# Residue swaps in a minibinder against a Nocardia DUF4254 protein

The target was a DUF4254 domain-containing protein from Nocardia.

Target sequence: MVGGQLLWYARDLAILHERRLVGRGGSIDTRPATVVEIERRRGELVMAIDDWVVRNVPQHRLGATLHTETIGAVIDRLAEASVRAHHALMTLDAHDDLLHSAWHHLAELADAYDDLVRDVLAGRRRLPEW

Starting binder sequence: MSEEEKKEFEKIKKRALKFYRNDGPSFLEAPFFVRVDPDLSEEEKKKLIKIYKSKSKEFRDIIEEFEEFKEKEK

None of these binders was made or assayed, and all structures and binding effects were computed.

## Step 1: K to L at position 13, S to E at 26, E to D at 29, F to L at 66

Binder K13 lay against target L89, S26 grazed target L7 and R11, and F66 covered target L89, H100 and W103. Binder E29 met target A10 and I75 and made a backbone hydrogen bond to Y113.

In our computational screen, these swaps were predicted to weaken binding greatly, so the starting design remained the running best. The variant could not be placed reliably, leaving the cause unknown.

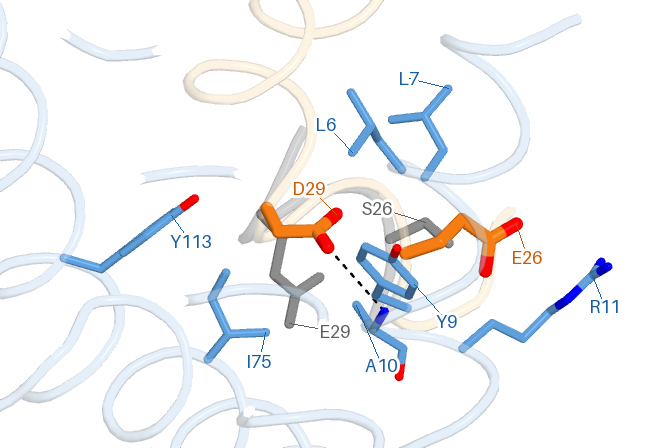
E to D at position 29 and S to E at 26 near target L7, R11 and Y113, with old side chains gray, new ones orange and target residues blue. Each close-up shows one of several predicted models, with close polar atoms joined by dashes; the text follows the consensus of the predictions, so the two can differ.

## Step 2: D to L at position 37, I to A at 62

Binder D37 hydrogen-bonded to the backbone of target G3, while I62 brushed target W103.

The predicted effect on binding, judged against the running best, was a large reduction. No dependable pose emerged. A leucine side chain cannot hydrogen-bond, which may have contributed.

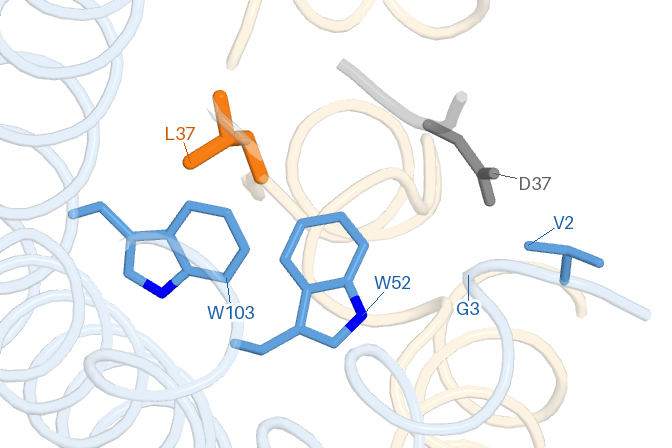
D to L at position 37, overlaid on the earlier pose, with target V2, G3 and W52.

## Step 3: R to H at position 35, F to H at 69

Binder R35 rested on target L121, and F69 on target A94.

Predicted affinity for this pair was compromised. Binder H35 still reached target L121, but H69 had no lasting partner. Losing the nonpolar contact at position 69 was a plausible cause, although the swaps were not separated.

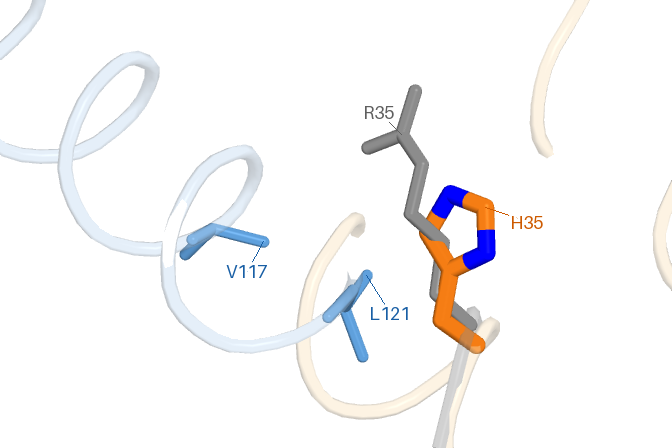
R to H at position 35, with target V117 and L121.

## Step 4: F to L at position 9, D to Y at 37, F to S at 59, K to N at 70

Binder F9 touched target A94 and L99, D37 bonded to target G3, and F59 covered target W103, L106 and A107. Binder K70 formed a salt bridge with target D97 and lay against H100.

The screen predicted much weaker binding, with no reliable placement. Removing two aromatic rings and two polar links together may have loosened several patches at once.

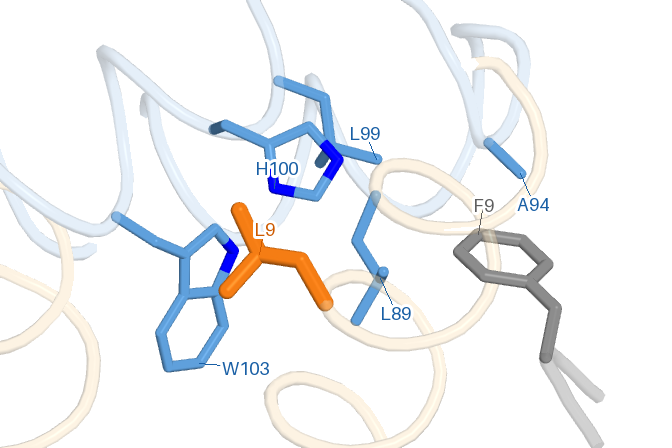
F to L at position 9, overlaid on the earlier pose, with target L89, A94 and L99.

## Step 5: L to H at position 17, P to A at 25, A to S at 30

Binder L17 contacted target L89 and M90, P25 met target A14, and A30 met target L7.

The computed effect on binding was an improvement, and this variant became the running best. In a shifted pose, binder H17 hydrogen-bonded to target H86 while still touching M90, A25 reached target R11, and S30 reached target V117. Binder E29 left its former partners. Histidine probably suited this partly polar patch, though the repositioning could have mattered as much.

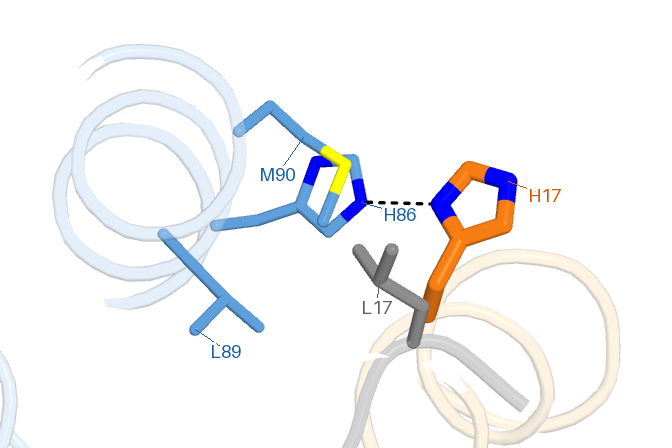
L to H at position 17, with target H86, L89 and M90.

## Step 6: F to Y at position 27, F to S at 59

Binder F27 sat against target L78 and L106, and F59 against target L106 and A110.

Modelled affinity was severely compromised. Neither replacement held a steady contact, the pose moved, and binder Y20 lost target E18. This nonpolar surface likely offered little to a hydroxyl group, and serine was probably too small to cover it.

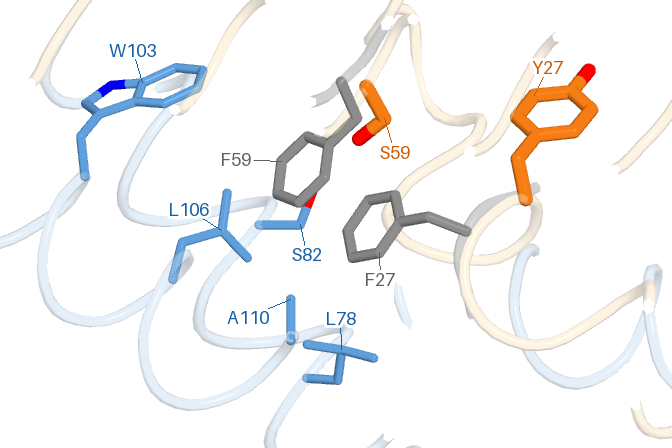
F to Y at position 27 and F to S at 59, with target L78, L106 and A110.

## Step 7: E to R at position 29, F to V at 33, P to A at 38

Binder E29 now hydrogen-bonded to the target backbone at G4 and L7. Binder F33 nestled among target L6, W52, V57, I71, Y113 and V117, and P38 touched target N56.

These swaps were predicted to weaken binding sharply. With no trustworthy pose, the charge reversal and the smaller side chain at position 33 remained only possible explanations.

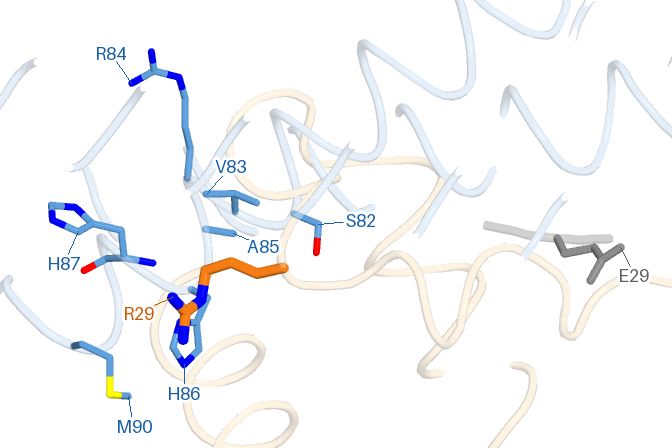
E to R at position 29, overlaid on the earlier pose, with target S82, V83 and H86.

## Step 8: M to L at position 1, F to L at 9, D to H at 37, E to D at 73

Binder M1 touched target A94 and H95, and F9 touched target L89, A94 and L99. Hydrogen bonds joined binder D37 to the backbone of target Q5, and E73 to target H95.

Against the running best, the effect was a large reduction in predicted binding. Binder L1 kept only target H95, L9 met target A94 and H95, H37 lay on target G3, and D73 disengaged. Shorter side chains and lost hydrogen bonds probably loosened the hold around both target loops.

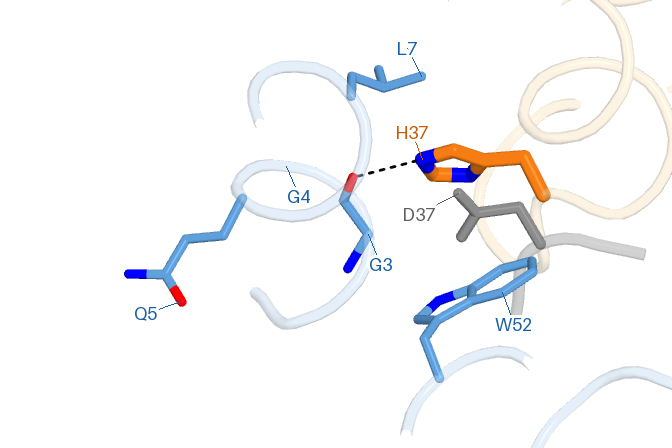
D to H at position 37, with target G3, Q5 and W52.

## Step 9: Y to F at position 20, L to I at 48, R to H at 60, E to L at 73

Binder Y20 hydrogen-bonded to target E18, and E73 to target H95. Binder L48 touched target G3, and R60 formed salt bridges with target D111 and D114.

Predicted affinity was essentially unaltered, and the swaps were not kept. Binder F20 met target S82, H86 and W103, I48 added target V2, and L73 stayed on target H95, while H60 only skimmed the target aspartates. New packing may have offset the lost polar links, or those links contributed little.

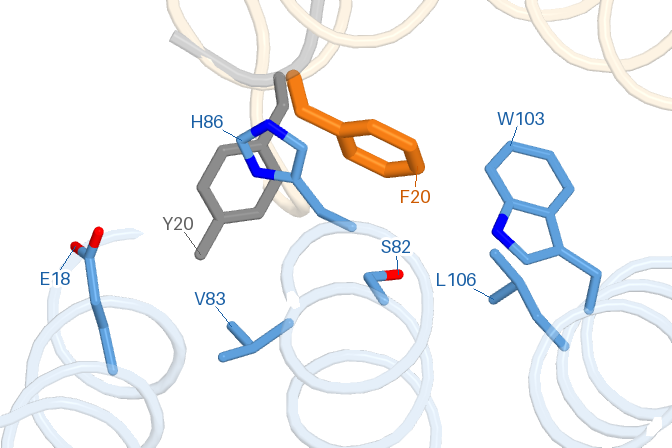
Y to F at position 20, with target E18, H86 and W103.

## Step 10: F to Y at positions 32 and 33, I to T at 63, E to R at 73

Binder F32 lay across target V117, R118 and L121, and F33 occupied the patch around target L6 and W52. Binder I63 touched target W103 and A107, and E73 bonded to target H95.

Our screen predicted far weaker binding and gave no credible pose. Placing hydroxyl groups against largely nonpolar surfaces may have been costly.

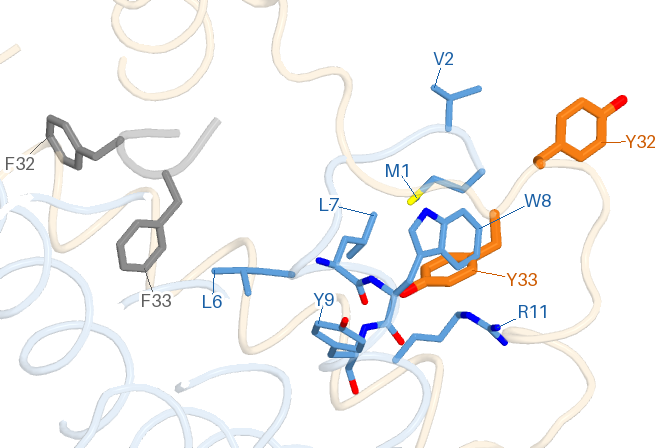
F to Y at positions 32 and 33, overlaid on the earlier pose, with target L6, L7 and W8.

## Step 11: F to L at positions 32 and 33, K to Y at 70, E to L at 73

Binder F32 and F33 both bordered target V117, K70 paired with target D97, and E73 bonded to target H95.

The modelled effect on binding was an improvement, giving a new running best. Binder L32 kept its predecessor's partners, whereas L33 retained only target L6 and V117. Binder Y70 lay on target H100 and hydrogen-bonded to the A94 backbone, while L73 lacked a steady partner. Tyrosine may have helped, but the otherwise sparser contacts did not explain the gain.

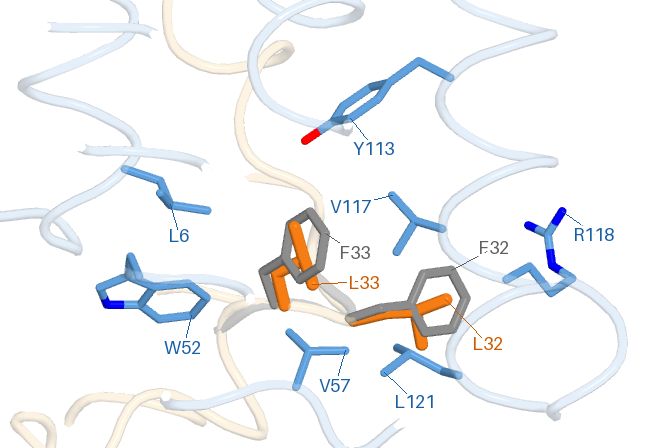
F to L at positions 32 and 33, with target L6, V117 and L121.

## Step 12: L to A at position 28, E to K at 67

Binder L28 contacted target A10, L78 and A79, and its backbone bonded to Y113. Binder E67 hydrogen-bonded to target H100.

Expected affinity was about the same, and the running best stood. Binder A28 kept the backbone bond and touched target I75, while K67 disengaged. New contacts from binder A25 and F27 may have compensated.

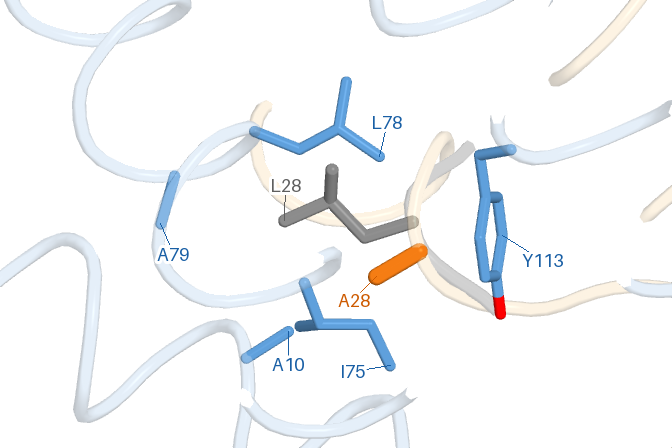
L to A at position 28, with target I75, L78 and Y113.

## Step 13: M to D at position 1, F to L at 9, L to Y at 33, P to T at 38

Binder M1 and F9 flanked target A94, L33 touched target L6 and V117, and P38 met target N56.

This set was predicted to weaken binding greatly. The pose shifted, binder D1 lost contact, L9 kept only target A94, and T38 scarcely reached target N56. Binder Y33 moved to target G3 and G4, bonding to the G4 backbone. Lost nonpolar packing in both regions was a likely cause.

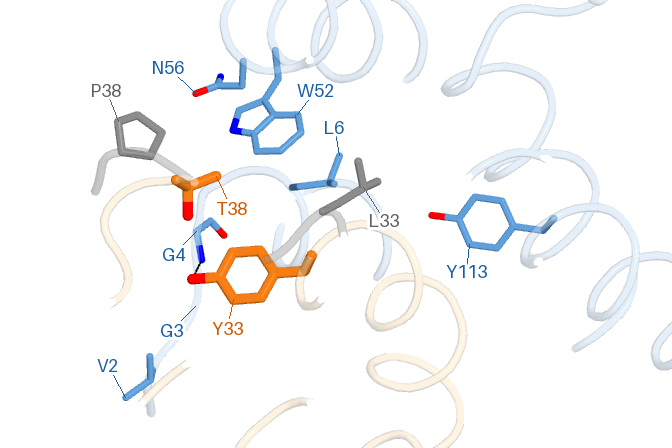
L to Y at position 33 and P to T at 38, with target G4, L6 and N56.

## Step 14: H to V at position 17, L to I at 28, V to L at 36, I to W at 63

Binder H17 bonded to target H86, and the L28 backbone to target Y113. Binder V36 touched target W52, and I63 touched target W103 and A107.

Judged against the running best, predicted binding fell steeply. Both hydrogen bonds disappeared, although binder I28 preserved its packing, L36 moved to target V57, and W63 added target H104. Valine and isoleucine branch near the backbone and may also have suited the binder's first helix poorly.

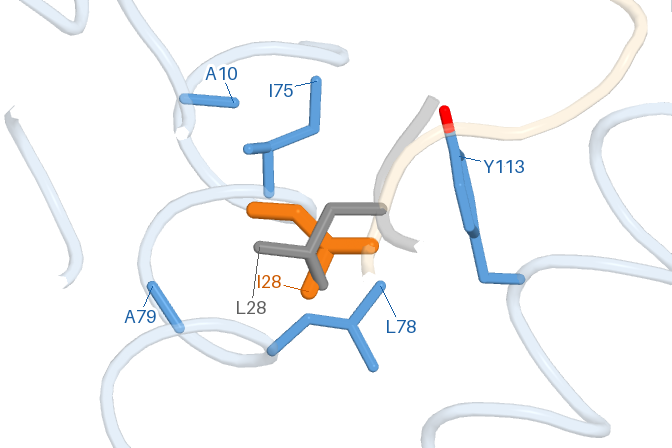
L to I at position 28, with target A10, L78 and Y113.

## Step 15: L to M at position 28, F to L at 66

Binder L28 sat among target A10, L78 and A79, and F66 touched target L89 and W103.

Computed affinity was improved, and both swaps were carried forward. Binder M28 kept the same partners and the backbone bond, while L66 retained target W103. Binder A25 gained target A10, and F27 gained target S82 and L106. Flexible methionine perhaps let its neighbors settle closer. Leucine at 66, also present in step 1, appeared tolerable in this setting.

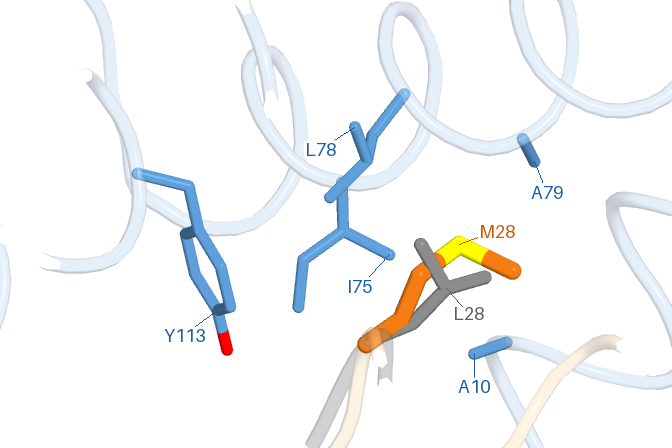
L to M at position 28, with target A10, L78 and A79.

## Step 16: K to W at position 13, H to F at 17, M to W at 28, E to W at 29

Binder K13 lay along target L89 and M90. Binder H17, the M28 backbone and E29 hydrogen-bonded to target H86, Y113 and the L7 backbone, respectively.

In the screen, these swaps were predicted to weaken binding severely. All four rings touched the target, and binder W13 bonded to the backbone of target L89, but those earlier hydrogen bonds vanished. Binder A25 and F27 also lost contacts, suggesting crowding.

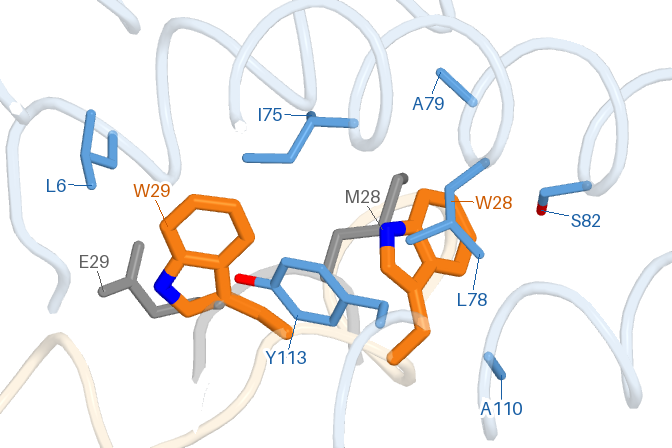
M to W at position 28 and E to W at 29, with target L6, I75 and L78.

## Step 17: L to N at position 48, Y to R at 52, R to W at 60, I to V at 63

Binder L48 touched target G3, and Y52 bonded to the backbone of target G4. Binder R60 paired with target D111 and D114, and I63 met target W103 and A107.

The predicted effect on binding was an improvement, and the swaps were kept. Binder N48 and R52 hydrogen-bonded to the target backbone at G3 and V2, respectively. Binder W60 spread over target A107, A110 and D111, while V63 retained target W103. Backbone bonding and a broad ring over small alanines may together have outweighed the lost salt bridges.

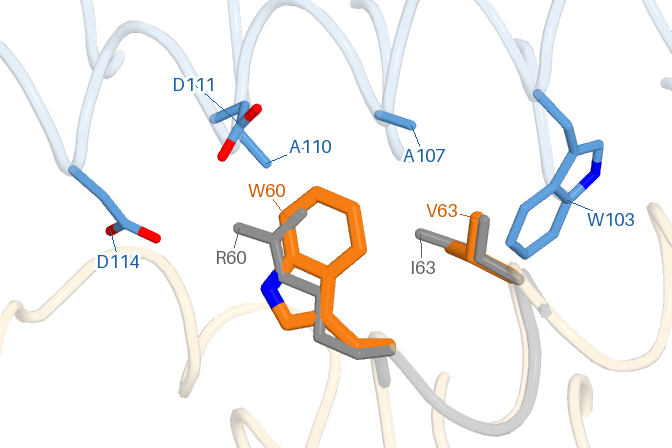
R to W at position 60 and I to V at 63, with target W103, A107, A110 and D111.

## The resulting design

The step 17 design was the best overall, with a confidently modelled interface and far better predicted binding than the start.

Final binder sequence: MSEEEKKEFEKIKKRAHKFYRNDGASFMESPLLVRVDPDLSEEEKKKNIKIRKSKSKEFWDIVEELEEFYEKLK

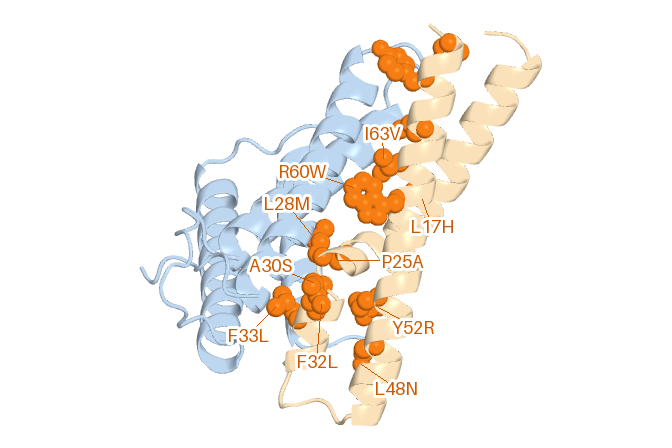
The whole final complex, with the target pale blue, the binder pale orange and side chains that differ from the start as orange spheres.

## What the predictions favored

Because swaps always came in groups, preferences at single positions remained inferences. The predictions favored a largely nonpolar core, with binder F27 and M28 around target L78, binder L32 and L33 around target V117, and binder F59, W60, V63 and L66 along the target helix from W103 to A110. Binder M1, F9 and Y70 covered the region from target A94 to H100.

Polar side chains were favored where they found partners: binder H17 at target H86, and binder E29, N48 and R52 along the target's N-terminal backbone. The salt bridges from binder positions 60 and 70 appeared replaceable by aromatic contacts.

The predictions disfavored sets that put hydroxyl groups at binder positions 27, 33 or 59, shrank F9, replaced E29 or D37, or crowded several large rings onto the first helix and the loop after it.